# Reading a nanobody interface with nucleoside diphosphate kinase regulator

The starting design is a 121-residue nanobody (VHH) that sits against an alphaproteobacterial nucleoside diphosphate kinase regulator, with CDR3 along the target's strands and CDR1 and CDR2 against neighbouring helices and loops. Nothing here is measured: both the structures and the binding effects are computational predictions.

Target: MTDIRKDLAPAIVLGKSDHAKLTALAEAGLDRWPDLADRLLGELERAKVVPDDKVPDTIARMGSSVTYRTNAGQEQTVTLVYPADADIEKGRISVMTPIGTALIGLKTGQSITWRDRADKRHKLTVEAVKTAETV

Starting nanobody: QVQLQESGGGLEQPGGSLRLSCATSGVDEFILGQGWYRQAPGKQRELVATFNDDGIIKYADFVEGRFTISRDNAKNTVYLQMNGLRPEDTAVYYCHAFYLGEDTLLLQKYWGQGTQVTVSS

Numbering is sequential along each chain and follows no antibody scheme. In CDR3, Asp103, Leu105 and Leu107 make backbone hydrogen bonds to target His122, Tyr68 and Gln76, respectively. Nanobody Phe30, Leu100 and Leu105 gather around target Pro98, while nanobody Leu32, Phe98 and Leu107 meet target Ile88. Salt bridges join nanobody Asp28, Asp54 and Lys58 to target Arg117, Arg32 and Asp87. Each mutant is made from, and compared with, the current lead, meaning the best design so far.

## 1. Gln34Ala

Gln34 lies in CDR1 and has no lasting contact with the target. The Gln34Ala change is predicted to help binding, and it is carried forward.

Alanine makes no lasting contact either, but nanobody His96 gains a hydrogen bond to target Glu89, and Asp103 and Thr104 settle against target His122 and Thr70. The effect is presumably indirect, with the smaller side chain perhaps letting CDR3 seat differently.

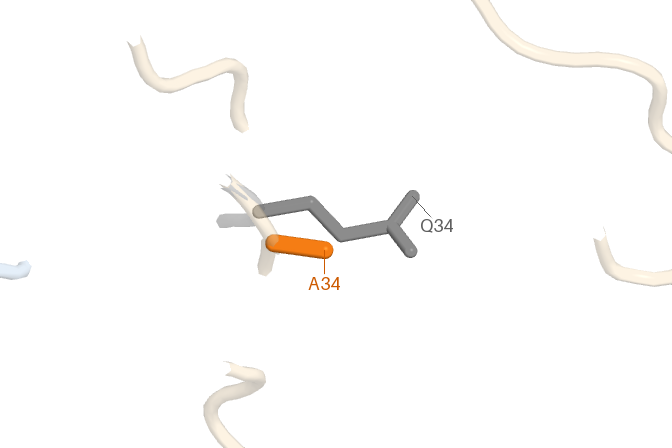
Gln34Ala, with the old side chain gray and the new one orange; target residues, blue in close-ups, are too distant to appear here. Dashes in these pictures mark polar contacts in a single prediction; the text follows the consensus of the predictions, so the two can differ.

## 2. Asp54Asn/Gly55Leu/Leu105Gly

In CDR2, Asp54 has a backbone hydrogen bond to target Arg32 and rests on target Trp33 and Pro83, while Gly55 only grazes that arginine. In CDR3, Leu105 nestles among target Pro98, Ile99, Trp114 and Leu124. Predicted affinity for this triple mutant is compromised, so the current lead stays.

Asn54 and Gly105 keep their backbone bonds but lose their packing, and Leu55 now leans on target Arg32. Nanobody residues 102 to 104 also lose packing, although Leu107 reaches target Ile93. Emptying the hydrophobic pocket around residue 105 is a plausible cause, but the replacements cannot be separated here.

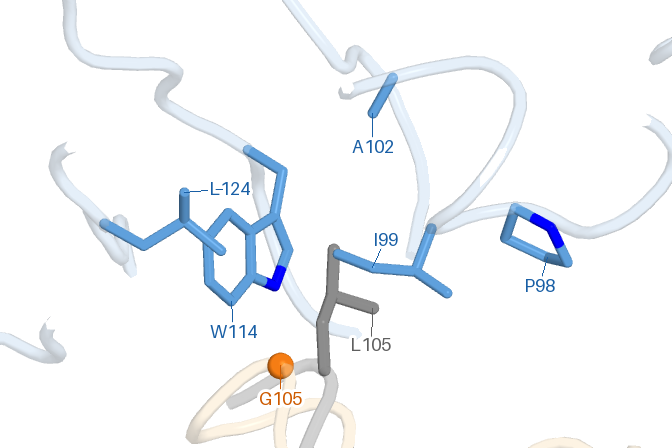
Leu105Gly with target Pro98, Ile99, Ala102, Trp114 and Leu124.

## 3. Asp103Ser

Asp103 in CDR3 lies against target His122 and makes a backbone hydrogen bond to it. With Asp103Ser, the modelled nanobody holds the target about as firmly, and the replacement is not kept.

Serine preserves both interactions, which suggests that neither needs the carboxylate. Target Glu89 loses its packing with nanobody Tyr37 and its salt bridge with nanobody Lys109, at no evident net cost.

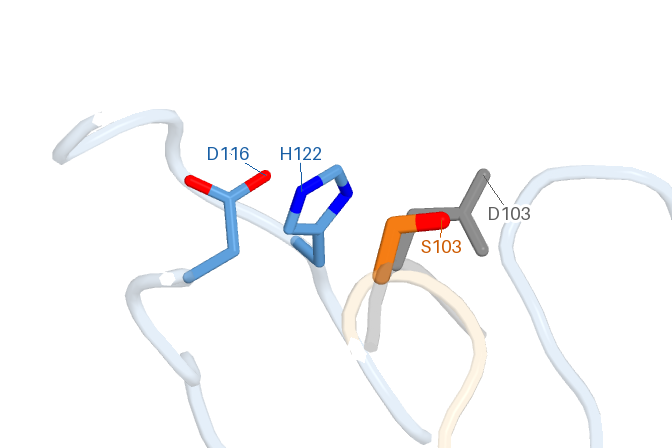
Asp103Ser beside target Asp116 and His122.

## 4. Leu107Ile

Leu107 in CDR3 touches target Ile88 and has a backbone hydrogen bond to target Gln76. If Leu107Ile is engineered in, the target is expected to find the nanobody a tighter partner. This mutant becomes the current lead.

Ile107 keeps those contacts and adds packing against target Gln76 and Ile93, while the salt bridge from Lys109 to target Glu89 drops out. Beta-branched residues suit extended backbones, and here the branch probably also puts hydrophobic bulk closer to the target's strands.

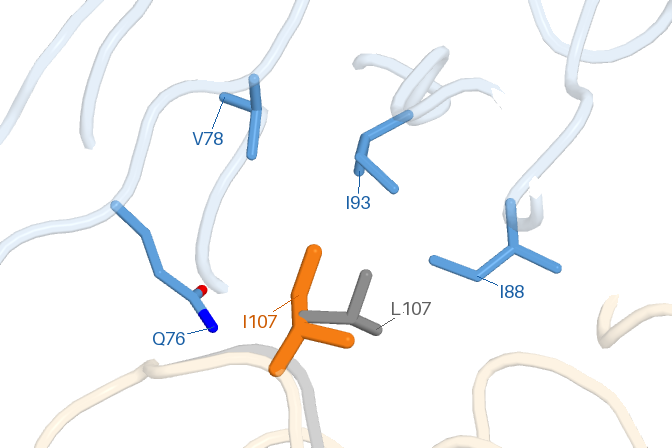
Leu107Ile among target Gln76, Val78, Ile88 and Ile93.

## 5. Leu105Val

Leu105 occupies the pocket formed by target Pro98, Ile99, Trp114 and Leu124, with a backbone bond to target Tyr68. As far as predicted binding goes, Leu105Val is detrimental, and leucine stays.

Valine retains the backbone bond but packs only against target Trp114. It is still hydrophobic, but being a carbon shorter, it probably cannot reach across the pocket.

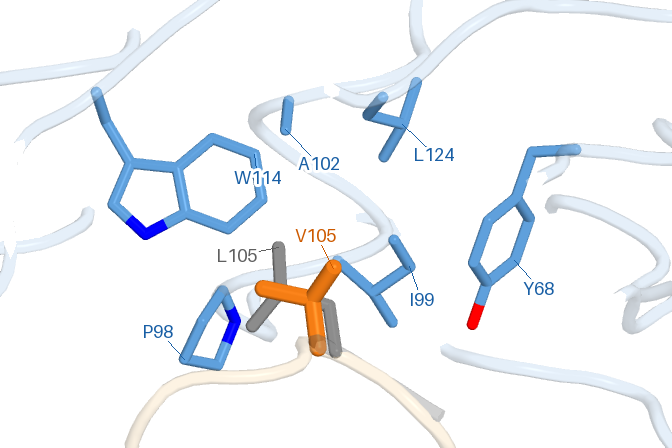
Leu105Val with target Tyr68, Pro98, Ile99, Trp114 and Leu124.

## 6. Asn52Met

Asn52 in CDR2 just brushes target Ala86. In the predictions, the Asn52Met variant seems to bind less strongly than the current lead, so it is dropped.

Methionine packs against target Ala86 and Ile88, while nanobody Leu105 loses touch with target Pro98. The longer side chain may nudge the nanobody out of position, but the contacts alone do not clearly explain the result.

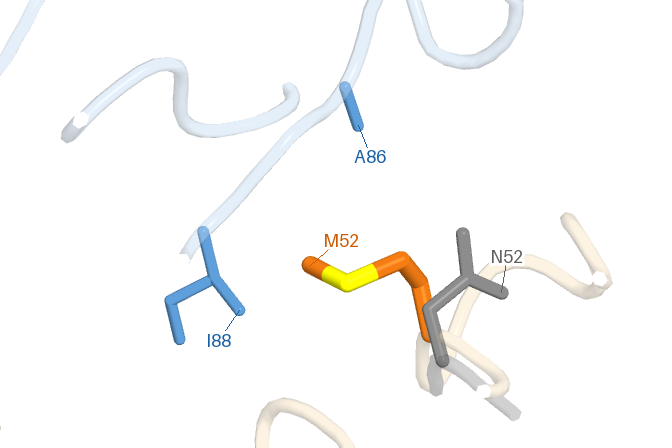
Asn52Met beside target Ala86 and Ile88.

## 7. Leu105Ile

This replacement puts an isomer in place of the CDR3 leucine that contacts target Pro98, Ile99, Trp114 and Leu124. The change hurts computed binding and is not kept.

Ile105 holds the backbone bond and most of the pocket but misses target Pro98, and nanobody Asp103 ends up near the like-charged target Asp116. Since valine also falls short, the likely lesson is that beta branching fits poorly here, even though the same swap suits position 107.

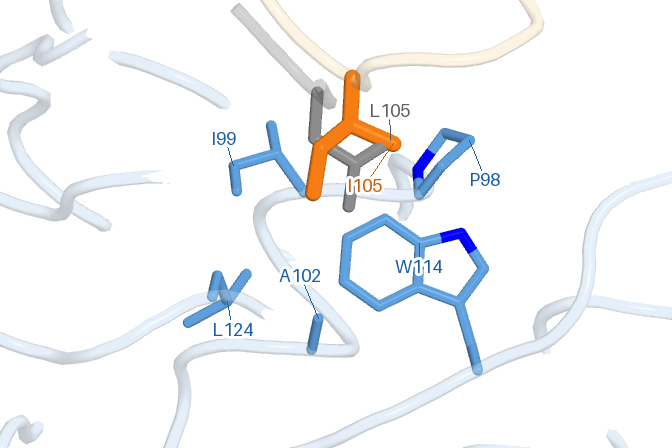
Leu105Ile with target Pro98, Ile99, Ala102, Trp114 and Leu124.

## 8. Thr104Leu

Thr104 in CDR3 rests on target Thr70. With Thr104Leu, the nanobody is predicted to hold the target about as firmly, so threonine stays.

Leucine packs against target Pro98 and Trp114 instead, and its neighbour Leu105 gives up that proline. This looks like a redistribution of contacts with little net gain.

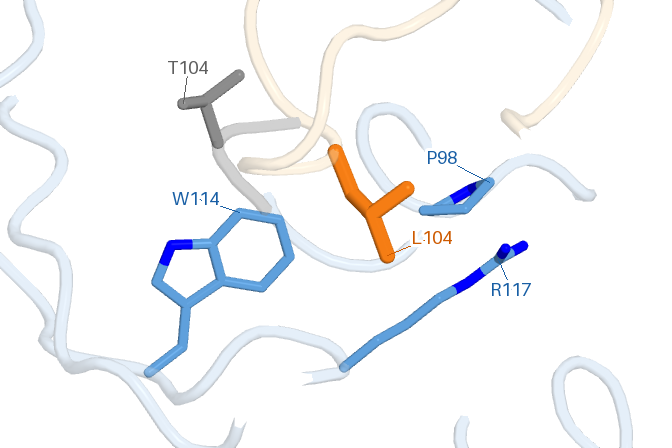
Thr104Leu near target Pro98, Trp114 and Arg117, with the old nanobody overlaid on the new pose.

## 9. Glu102Leu

Glu102 in CDR3 makes a backbone hydrogen bond to target Trp114 and presses against target Asp116, another negative residue. With Glu102Leu built in, the target is expected to find the nanobody a tighter partner, and the replacement joins the current lead.

Leu102 only skims target Pro98, Trp114, Asp116 and Arg117, and the backbone bond is absent from this model. The gain therefore probably comes more from relieving charge repulsion than from new packing.

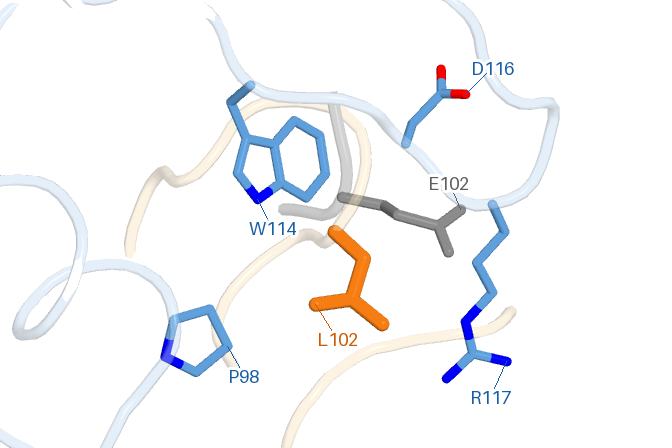
Glu102Leu with target Pro98, Trp114, Asp116 and Arg117.

## 10. Ile56Phe/Leu102Pro/Asp103Ser

Ile56 in CDR2 sits on target Ala84. In CDR3, Leu102 lightly touches the surface around target Trp114, and Asp103 has its backbone bond to target His122. For predicted binding, the combination is neutral, and it is not adopted.

Phe56 finds no stable contact, Pro102 grazes target Trp114, and His96 loses its bond to target Glu89. Ser103 makes a backbone bond to target Trp114 and packs against target Asp116 and His122. Gains and losses may cancel, or each may be small.

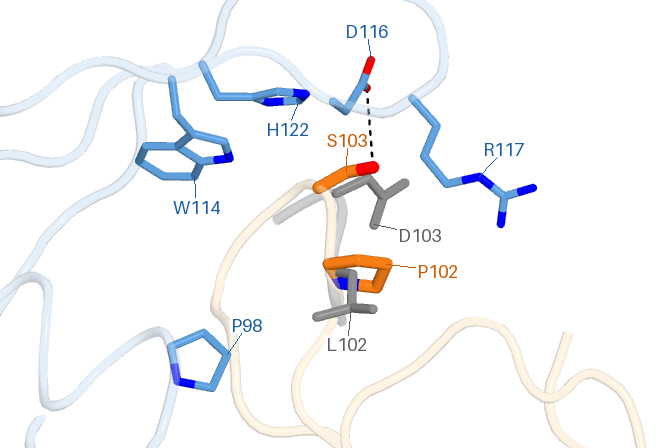
Leu102Pro/Asp103Ser with target Pro98, Trp114, Asp116, Arg117 and His122.

## 11. Phe98Lys

Phe98 in CDR3 lies against target Ile88 and Glu89. Predicted affinity for Phe98Lys is severely compromised, and phenylalanine stays.

Lysine still touches target Ile88 and even forms a salt bridge with target Glu89. However, nanobody His96 loses its bond to that glutamate and Asp54 its backbone bond to target Arg32, while Asp103 gains contacts with target Trp114 and Asp116. The ion pair probably cannot repay the loss of a broad aromatic surface and the cost of stripping water from a charge.

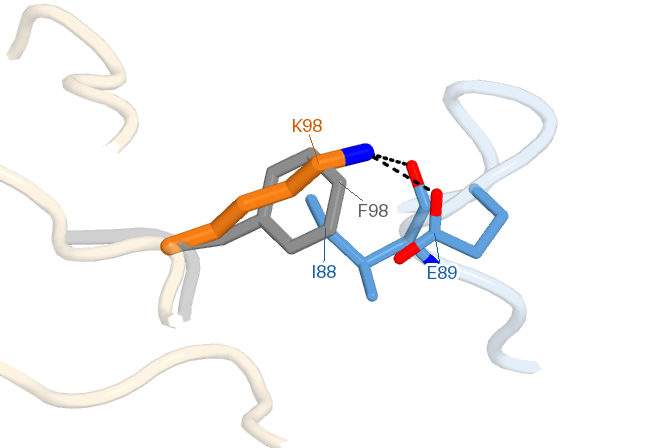
Phe98Lys beside target Ile88 and Glu89.

## 12. Asp53His/Leu105Met/Leu106Ile

Asp53 in CDR2 has only glancing contact with target Arg32, Ser94, Met96 and Thr97. In the current lead's CDR3, Leu105 meets target Ile99, Trp114 and Leu124, and Leu106 covers target Thr70, Gln74 and Gln76. The modelled variant seems to bind more strongly than the current lead, and all three replacements are carried forward.

His53 packs against target Trp33 and hydrogen-bonds to the backbone of target Met96, while Asp54 trades its bonds with target Arg32 for a hydrogen bond to target Ser94. Flexible, unbranched Met105 keeps leucine's contacts and adds target Ile4 and Pro98. Ile106 has the same partners as before. His53 and Met105 are both plausible contributors, but neither is tested alone.

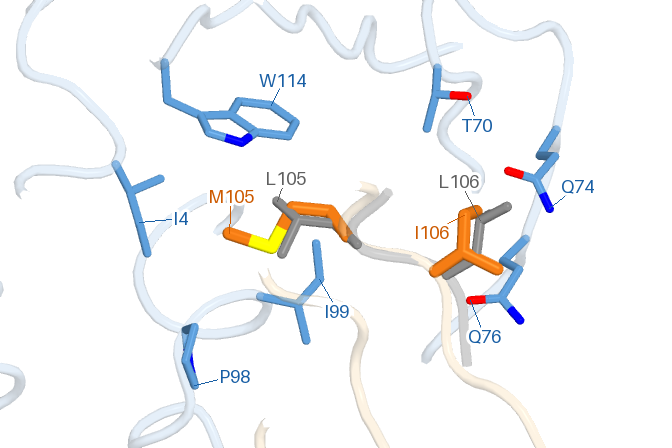
Leu105Met/Leu106Ile with target Ile4, Thr70, Gln74, Gln76, Pro98, Ile99 and Trp114.

## 13. Asp103Ser

Asp103 now has backbone bonds to target Trp114 and His122 and lies against the like-charged target Asp116. In this background, Asp103Ser is predicted to be neutral for binding and is not kept.

Serine hydrogen-bonds to target Asp116 and both bonds to and packs against target His122, but loses the bond to target Trp114. That loss may offset any relief of repulsion.

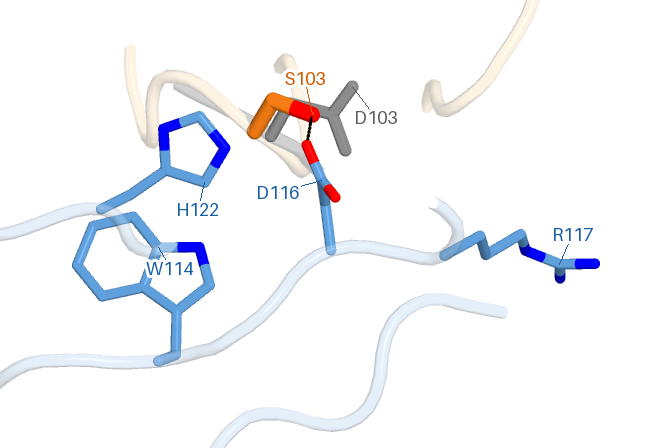
Asp103Ser with target Trp114, Asp116, Arg117 and His122.

## 14. Lys109Arg

Lys109, late in CDR3, forms a salt bridge with target Glu89. With Lys109Arg, the nanobody's computed hold on the target is about as firm, so lysine stays.

Arginine makes the same salt bridge, suggesting that either positive side chain serves.

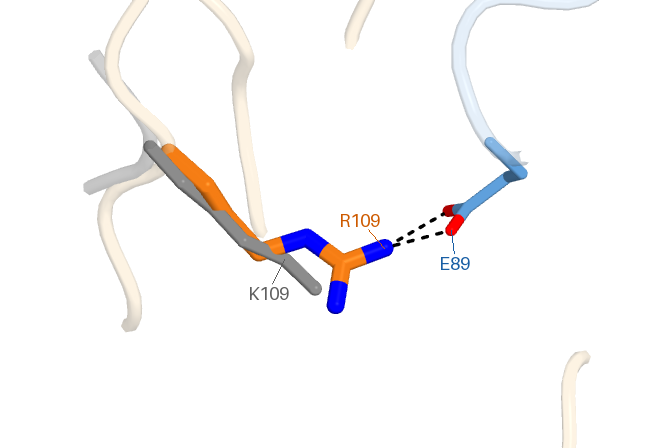
Lys109Arg beside target Glu89.

## 15. Phe98Tyr/Asp103Ser/Met105Leu

In CDR3, Phe98 contacts target Ile88 and Glu89, Asp103 contacts target Trp114, Asp116 and His122, and Met105 fills the hydrophobic pocket. With all three replaced, the target is expected to find the nanobody an essentially unchanged partner, and the current lead stands.

Tyr98 preserves the ring's packing and adds a hydrogen bond to target Glu89. Ser103 loses the bond to target Trp114, and Leu105 no longer reaches target Ile4 or Pro98. Elsewhere, Asp28 gains contact with target Arg117 and Leu32 leaves target Ile88. The replacements seem tolerated together, though opposing effects could be hidden.

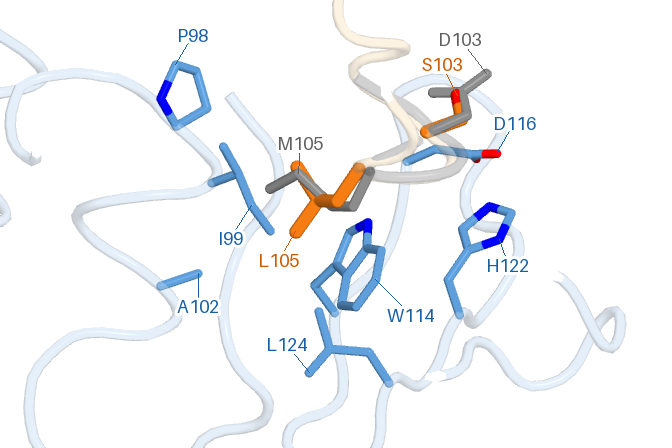
Asp103Ser/Met105Leu with target Pro98, Ile99, Trp114, Asp116, His122 and Leu124.

## The resulting design

The best design overall is mutant 12, which carries Gln34Ala/Asp53His/Glu102Leu/Leu105Met/Leu106Ile/Leu107Ile. It is predicted to bind far better than the starting nanobody, with moderate confidence in the modelled interface.

Final nanobody: QVQLQESGGGLEQPGGSLRLSCATSGVDEFILGAGWYRQAPGKQRELVATFNHDGIIKYADFVEGRFTISRDNAKNTVYLQMNGLRPEDTAVYYCHAFYLGLDTMIIQKYWGQGTQVTVSS

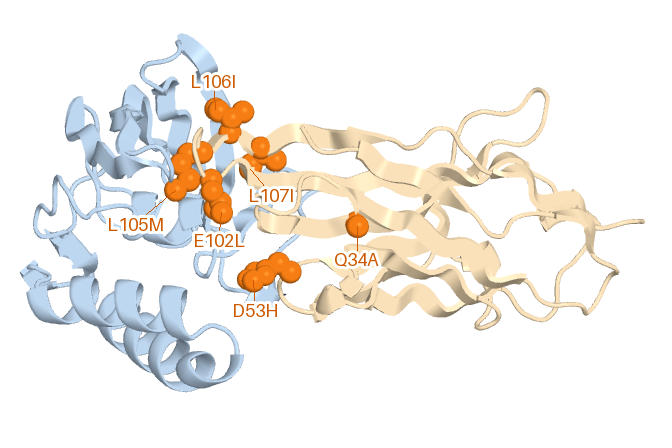
The whole final complex, with the target pale blue, the nanobody pale orange and the side chains that differ from the start as orange spheres.

## What this target wants from a binder

The predictions favor a CDR3 that makes backbone hydrogen bonds to target Tyr68, Gln76, Trp114 and His122 and carries well-fitted hydrophobic side chains. On the nanobody, that means methionine or leucine at 105 for the pocket beside target Trp114, isoleucine at 107 against target Gln76 and Ile93, and an aromatic ring at 98 over target Ile88 and Glu89.

Around this core, they favor alanine over glutamine at nanobody position 34 and uncharged leucine at 102, near target Asp116. Nanobody His53 and Ile106 are supported only as part of a combination. There is more freedom at 103 (aspartate or serine), 104 (threonine or leucine) and 109 (lysine or arginine).

The predictions argue against short or beta-branched residues at nanobody position 105, glutamate at 102, methionine at 52 and, above all, trading the ring at 98 for lysine, even though it gains a salt bridge.